Substitutions in a minibinder against a BACON domain-containing protein

The target was a BACON domain-containing protein from Muribaculaceae.

Target sequence: MRIPKILFIGWLMTVLLTACKDDEKEYVDRFYHYTFENEDITVDGKEQTVNLTITAENKSDSWKSAWWVCKFEITDGSGNTVEVKKPAKDMTGEWYTMSSNDNNIKIELKPNDTGHTRSLKITIGEYGYEEDTIVVTQTSQQ

Starting binder sequence: SLSPKEIKFIRAREASHRTAELFDTMSKKGIEDPEIDDRALSLLDQLLEIMKSDEEKEEELKEVEKEVEKLEKIVNQ

Backbone model:
């Protein structure tokens, strides 16, 4: 016997009540759980800037910058939807420019003279863990 | 104080953030390299599994952290 029963029982009780039991029983969920503070946004067809704000349930040290774009879908005026293959925090498309600073997203929209509504559908989270989606819709000036 | 499992989670999350930022950097620099893409995606999958695991996964995490650093050197050079 490597450890006397008395010492083993004492060690086990200490570990279970203070440190090891808490570590072993507690499922660790320290994901940030990102959400947009904004609701889905619809704007008119003017050239303009839309600002989005990301927040988190778990605001540990890096939360403002640790989010990323999990999915980015573009619906043009014809109703065709294209998913961006490598979404990023800073992207430029035909009619939009997206940039970010910490938990703030800026989307610059060109004028919509297509005669049709168009939109961006943005999913954020931690990579491999999609957490929240917002739709930014721009109607046409025509 | 943080438990070993909590420290593992935080380390894996930071490594995942660093890996995902490589895609932003590559986009800004105009780098298109499918092998780097595949390596980064594989590391992100491994890091997610490490974060979700009830095990400490110290050796796996150390190996992944080294691979993230290698990719960072390639992409940022």

All structures here were computed, so every effect on binding is a prediction and not a measurement.

The first candidate had threonine in place of Ala20, in the binder's first helix, and gave a large predicted gain in binding. Like the alanine, the threonine rested against target Trp68, but the binder shifted and its Asp45 gained a hydrogen bond to target Tyr127. The slightly larger side chain may have seated the binder better against these aromatic residues. This candidate became the parent, the design on which further substitutions were made.

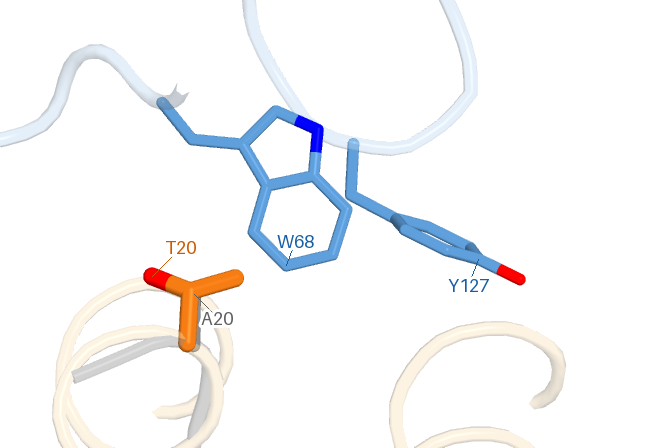
Threonine (orange) in place of binder Ala20 (gray), with target Trp68 and Tyr127 (blue) and the old binder laid onto the new pose. Each close-up shows one of several predicted models, with close polar atoms joined by dashes; only those that persist from model to model count as bonds in the text.

Methionine in place of Leu48 and phenylalanine in place of Lys52, both in the second helix, were predicted to weaken binding greatly. Leu48 had lain against target Phe31, whereas the methionine met target Tyr127. Position 52, previously at the fringe of the interface, now contacted Phe31 instead. Binder Arg13 lost its hydrogen bonds to target Tyr32 and Ser60, and binder Asp24 gained a bond to the backbone of target Asp90 while approaching its negative charge. The rearranged packing may have disturbed polar contacts farther away.

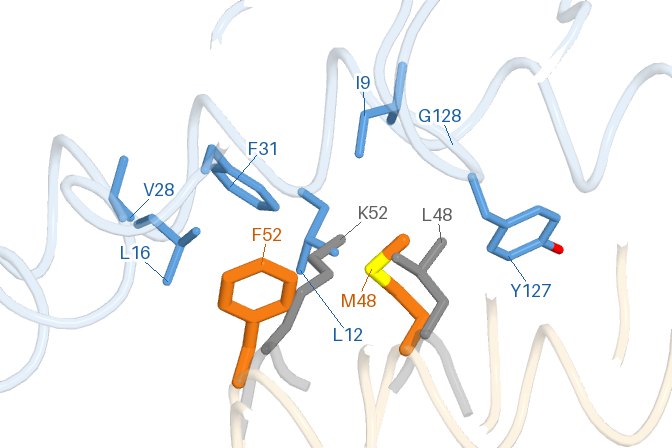
Methionine and phenylalanine in place of binder Leu48 and Lys52, with target residues including Phe31, Tyr127 and Gly128.

The next candidate carried phenylalanine in place of Thr20, valine in place of Phe23 and methionine in place of Ser27, and the predicted loss was large. In the parent's first helix, Thr20 and Phe23 both leaned on target Trp68, while Ser27 only grazed target Ala88 and Asp90. The candidate could not be placed reliably on the target. A bulky ring at position 20 might have crowded Trp68, but its effect could not be separated from the others.

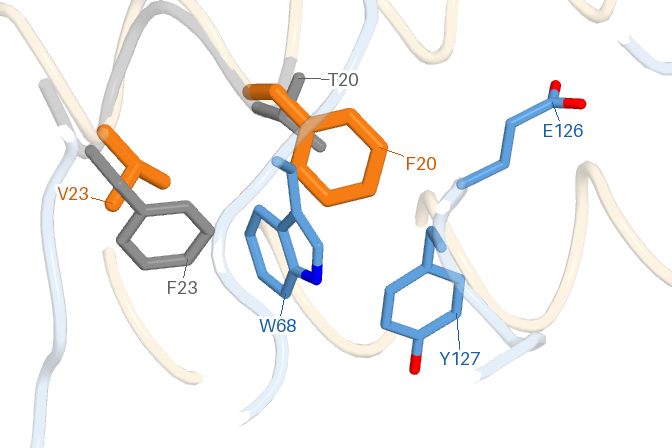
Phenylalanine and valine in place of binder Thr20 and Phe23, overlaid on the parent's pose beside target Trp68, Glu126 and Tyr127.

Proline in place of Asp54, in a binder loop, was predicted to weaken binding. Neither residue made a lasting contact with the target, so the contacts did not explain the result. Proline restricts the backbone and may have suited this loop poorly.

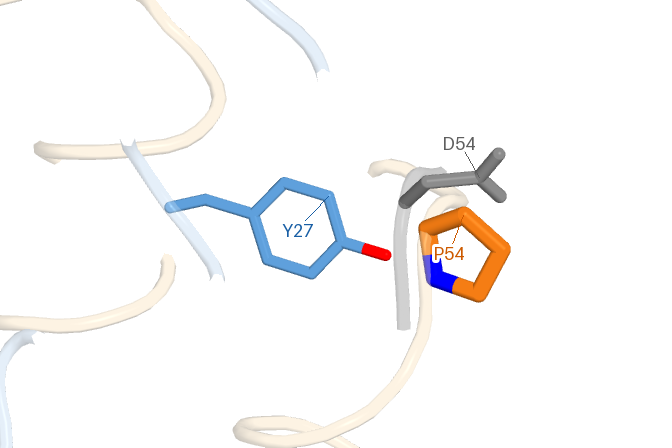
Proline in place of binder Asp54, with target Tyr27.

With proline in place of Asp24, in the first helix, came a large predicted loss. The aspartate had lain against target Lys89, a contact the proline did not keep. The binder moved, bringing its Lys52 onto target Phe31 but losing the hydrogen bond from its His17 to the backbone of target Ser65 and the salt bridge from its Lys28 to target Asp90. Proline cannot donate a backbone hydrogen bond, so it probably distorted the helix.

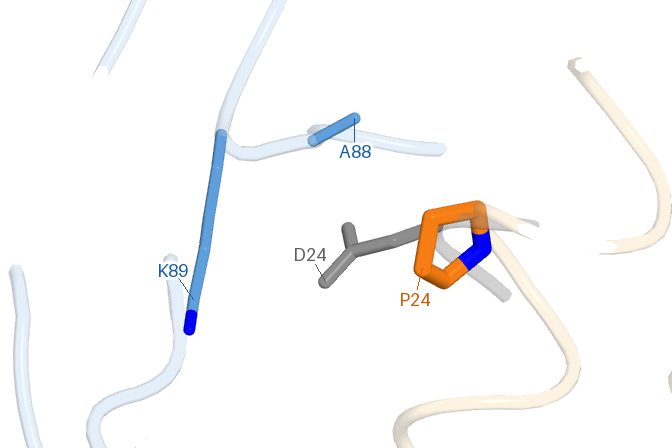
Proline in place of binder Asp24, with target Ala88 and Lys89.

Phenylalanine in place of Leu41 and glutamate in place of Ser42, in the second helix, were predicted to strengthen binding. Leu41 had scarcely reached target Tyr127, but the phenylalanine settled against both Tyr127 and Trp68. Position 42 had no consistent target contact before or after. An aromatic ring spanning the target's aromatic side chains was the likelier explanation, although neither substitution was tested alone. Both were carried forward in the new parent.

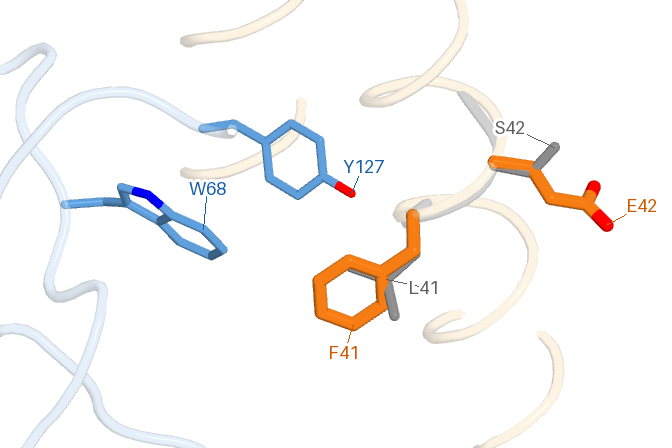
Phenylalanine and glutamate in place of binder Leu41 and Ser42, with target Trp68 and Tyr127.

Methionine in place of Ser16, in the first helix, produced a large predicted loss. The serine had only brushed target Tyr127, and the methionine made fuller contact with it. However, binder Phe9 came away from target Val28, and binder Arg13 lost its hydrogen bonds to target Tyr32 and Ser60. The longer side chain may have acted as a wedge, adding local packing at its neighbors' expense.

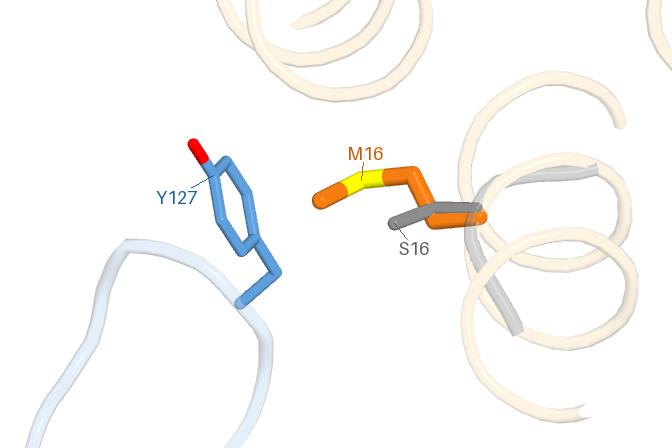
Methionine in place of binder Ser16, with target Tyr127 and the old binder laid onto the new pose.

Another candidate combined methionine in place of Ser16, arginine in place of Phe23 and isoleucine in place of Val64. It was predicted to weaken binding sharply. Met16 again met target Tyr127, Arg23 kept the contact with target Trp68, and position 64, in the third helix, stayed out of the interface. New contacts included a salt bridge from binder Asp38 to target Lys86, but binder Phe9, Arg13 and His17 lost contacts with target Val28, Tyr32 and Ser65, respectively. The resemblance to Met16 alone suggested that methionine was again responsible.

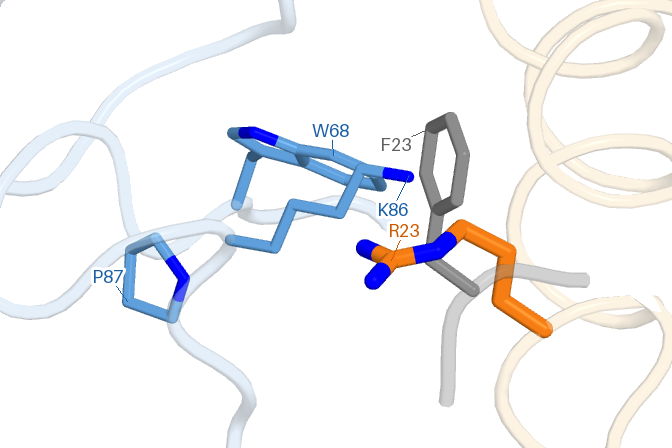
Arginine in place of binder Phe23, with target Trp68, Lys86 and Pro87.

Leucine in place of Phe9, alanine in place of Asp37 and glutamate in place of Met51 led to a predicted loss. In the first helix, Phe9 had covered the target loop from Val28 to Phe31, which leucine failed to engage. In the second, alanine removed a salt bridge to target Lys86, and glutamate traded packing against target Phe31 for a hydrogen bond to target Tyr129. The binder shifted, and its Arg13 gave up bonds to target Arg30 and Tyr32 while pairing with target Glu126. The new polar contacts apparently did not repay what was lost.

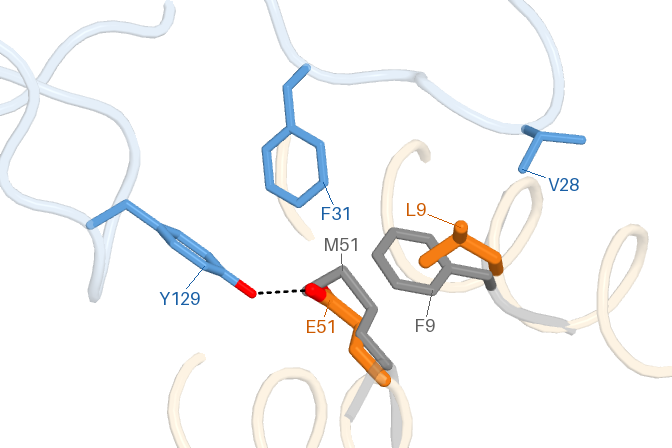
Leucine and glutamate in place of binder Phe9 and Met51, with target Val28, Phe31 and Tyr129 and the old binder laid onto the new pose.

The first helix next received tryptophan in place of Phe9, phenylalanine in place of Arg13 and valine in place of His17. The predicted loss was large, and no dependable binding arrangement emerged. Arg13 had formed hydrogen bonds to target Tyr32, Ser60 and the Arg30 backbone, plus a salt bridge to target Asp61, while His17 had bonded to the backbone of target Ser65. Their nonpolar replacements could supply none of this, and tryptophan may have been too large for the site of Phe9.

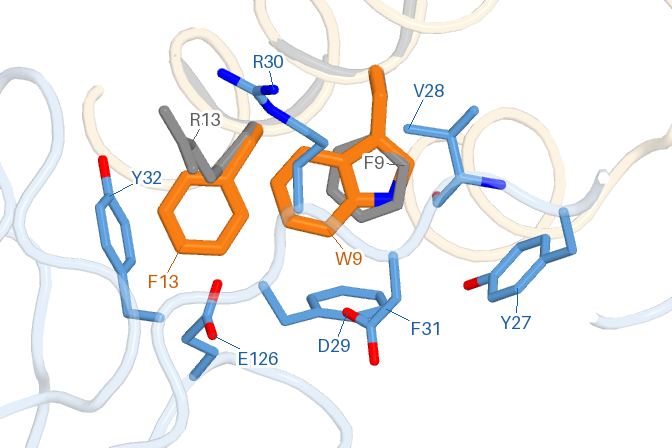
Tryptophan and phenylalanine in place of binder Phe9 and Arg13, overlaid on the parent's pose with target Tyr27 through Tyr32 and Glu126.

Tyrosine in place of Lys5, in the first helix, and leucine in place of Asp45, in the second, were predicted to weaken binding greatly. Lys5 had only skimmed target Val28, whereas Asp45 had both touched and hydrogen-bonded to target Tyr127. Leucine's side chain cannot accept a bond from a tyrosine hydroxyl, which offered a plausible cause, but the candidate's placement was too uncertain to check this.

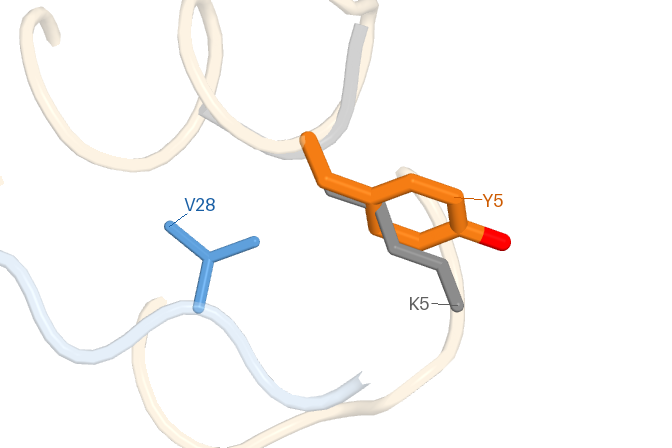
Tyrosine in place of binder Lys5, overlaid on the parent's pose with target Val28.

Alanine in place of His17, arginine in place of Phe23 and aspartate in place of Ser27, all in the first helix, yielded a predicted gain. The new side chains themselves hardly touched the target. Ala17 gave up the histidine's bond to target Ser65, Arg23 only brushed target Trp68, and Asp27 remained peripheral, near target Ala88. Binder Thr20, however, gained packing against target Ala66 and a hydrogen bond to Trp68. Its closer fit may have outweighed the loss of binder Asp37's salt bridge to target Lys86 and the approach of binder Glu14 to the like-charged target Asp61. No single substitution could be credited, and all three passed into the new parent.

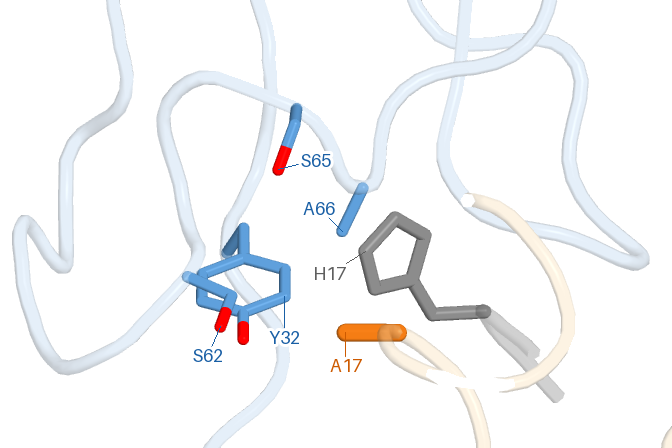
Alanine in place of binder His17, with target Tyr32, Ser62, Ser65 and Ala66.

A candidate with glutamine in place of Leu2, leucine in place of Phe41 and arginine in place of Leu44 showed a large predicted loss. Its position on the target was unresolved. Leu2, in the binder's opening loop, had barely reached target Arg30, but Phe41 and Leu44 had both pressed against target Trp68 and Tyr127. Shrinking one and putting a charge on the other probably disrupted that hydrophobic cluster.

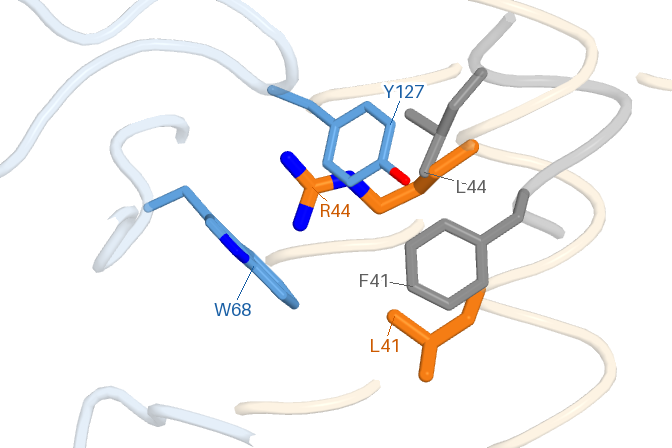
Leucine and arginine in place of binder Phe41 and Leu44, with target Trp68 and Tyr127.

Valine in place of Leu2 with alanine in place of Phe9 was predicted to weaken binding severely, and the model gave no trustworthy complex. Leu2 had been marginal, while Phe9 had lain across target Val28, Arg30 and Phe31. Alanine's methyl group could not cover the same surface, making the missing ring the more probable cause.

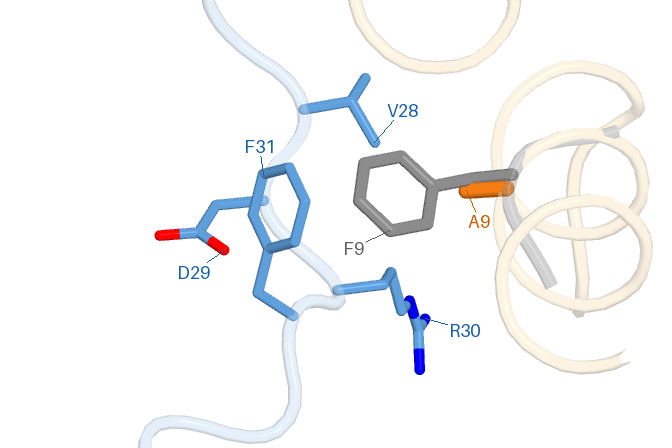
Alanine in place of binder Phe9, overlaid on the parent's pose with target Val28, Asp29, Arg30 and Phe31.

On its own, methionine in place of Arg13 brought a large predicted loss and left the binder's placement in doubt. Methionine is long and flexible like arginine but lacks its charged, hydrogen-donating tip. The bonds from that residue to target Arg30, Tyr32, Ser60 and Asp61 therefore seemed to matter more than its bulk.

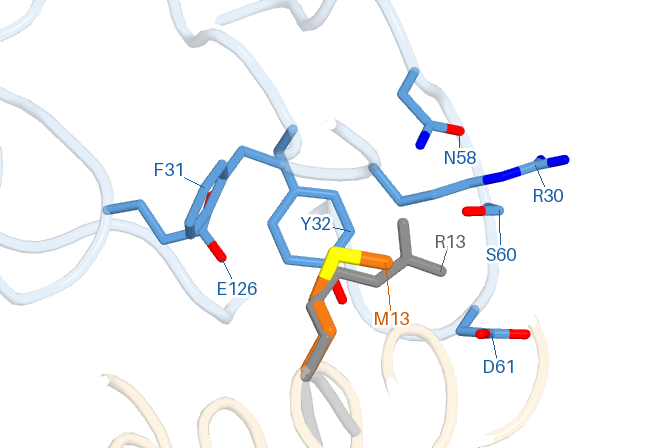
Methionine in place of binder Arg13, overlaid on the parent's pose with target residues including Arg30, Tyr32, Ser60 and Asp61.

For methionine in place of Leu2 and asparagine in place of Phe9, the prediction was a large loss. Neither new residue held a contact with the target. Binder Arg13 now lay against target Arg30 and Phe31, without its bonds to target Tyr32, Ser60 and Asp61. This suggested that Phe9, besides covering the target loop, helped keep Arg13 aligned with its partners.

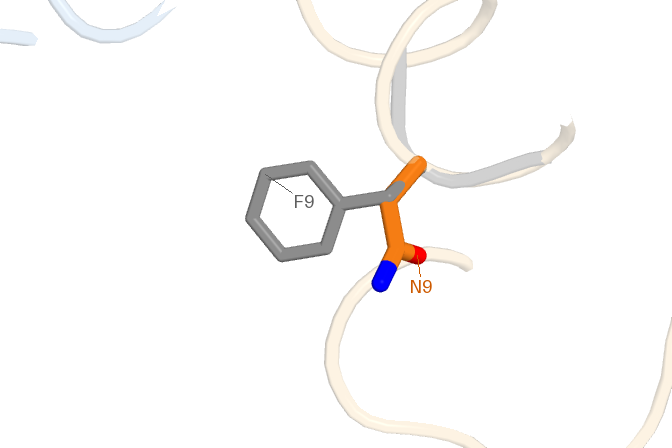
Asparagine in place of binder Phe9, with the old binder laid onto the new pose and no target residue near enough to draw.

Lysine in place of Glu14, leucine in place of Ala17 and methionine in place of Leu48 were together predicted to weaken binding greatly. Glu14 had hydrogen-bonded to target Ser62, Ala17 had sat lightly by target Tyr32, Ser62 and Ala66, and Leu48 had rested on target Phe31 and Tyr129. Lysine might have complemented nearby target Asp61, but a lost bond, crowding at position 17 or altered packing at position 48 could have outweighed that. Without a reliable model of the complex, the cause stayed open.

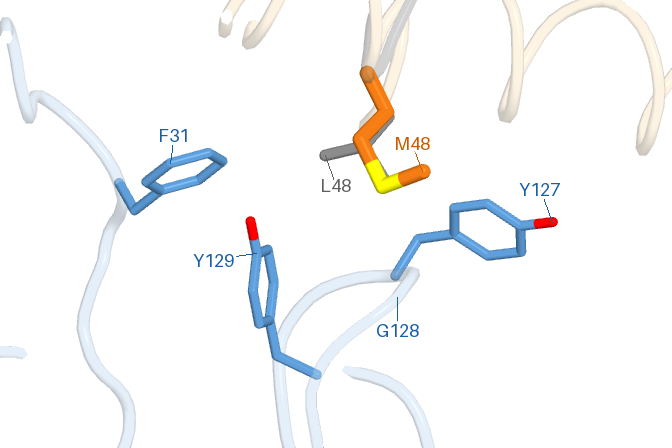
Methionine in place of binder Leu48, overlaid on the parent's pose with target Phe31, Tyr127, Gly128 and Tyr129.

The best design overall was the parent carrying alanine in place of His17, threonine in place of Ala20, arginine in place of Phe23, aspartate in place of Ser27, phenylalanine in place of Leu41 and glutamate in place of Ser42. It showed a large predicted gain over the starting binder, and its interface was modeled with confidence.

Final binder sequence: SLSPKEIKFIRAREASARTTELRDTMDKKGIEDPEIDDRAFELLDQLLEIMKSDEEKEEELKEVEKEVEKLEKIVNQ

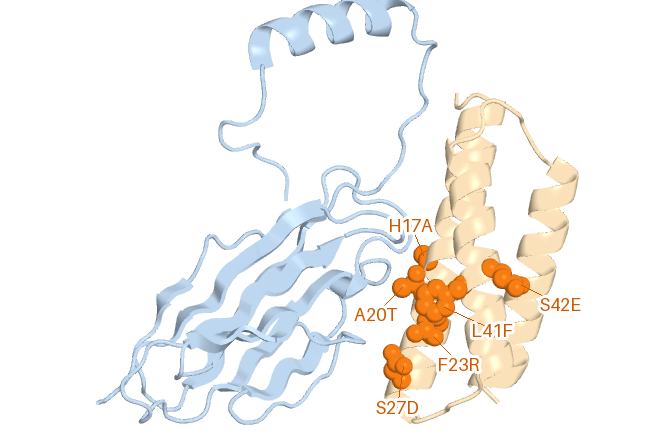
The final complex, with the target in pale blue, the binder in pale orange and side chains that differ from the start as orange spheres.

The predictions favored a binder that met target Trp68 and Tyr127 with a compact threonine at position 20, an aromatic ring at 41, leucine at 44 and a hydrogen-bond acceptor, aspartate, at 45. At the target loop from Val28 to Phe31, they favored phenylalanine at binder position 9, with nonpolar Leu48 and Met51 against target Phe31. Binder position 13 called for arginine, bonding to target Arg30, Tyr32, Ser60 and Asp61. Around these contacts, binder Glu6, Asp24 and Lys28 formed salt bridges with target Arg30, Lys89 and Asp90, respectively, and a small residue was acceptable at position 17.

The predictions disfavored proline at binder positions 24 and 54, methionine at 16 and nonpolar replacements for Arg13. They also went against every candidate that replaced Phe9, Thr20, Phe41, Leu44, Asp45 or Leu48, although those substitutions were tested only in combination with others.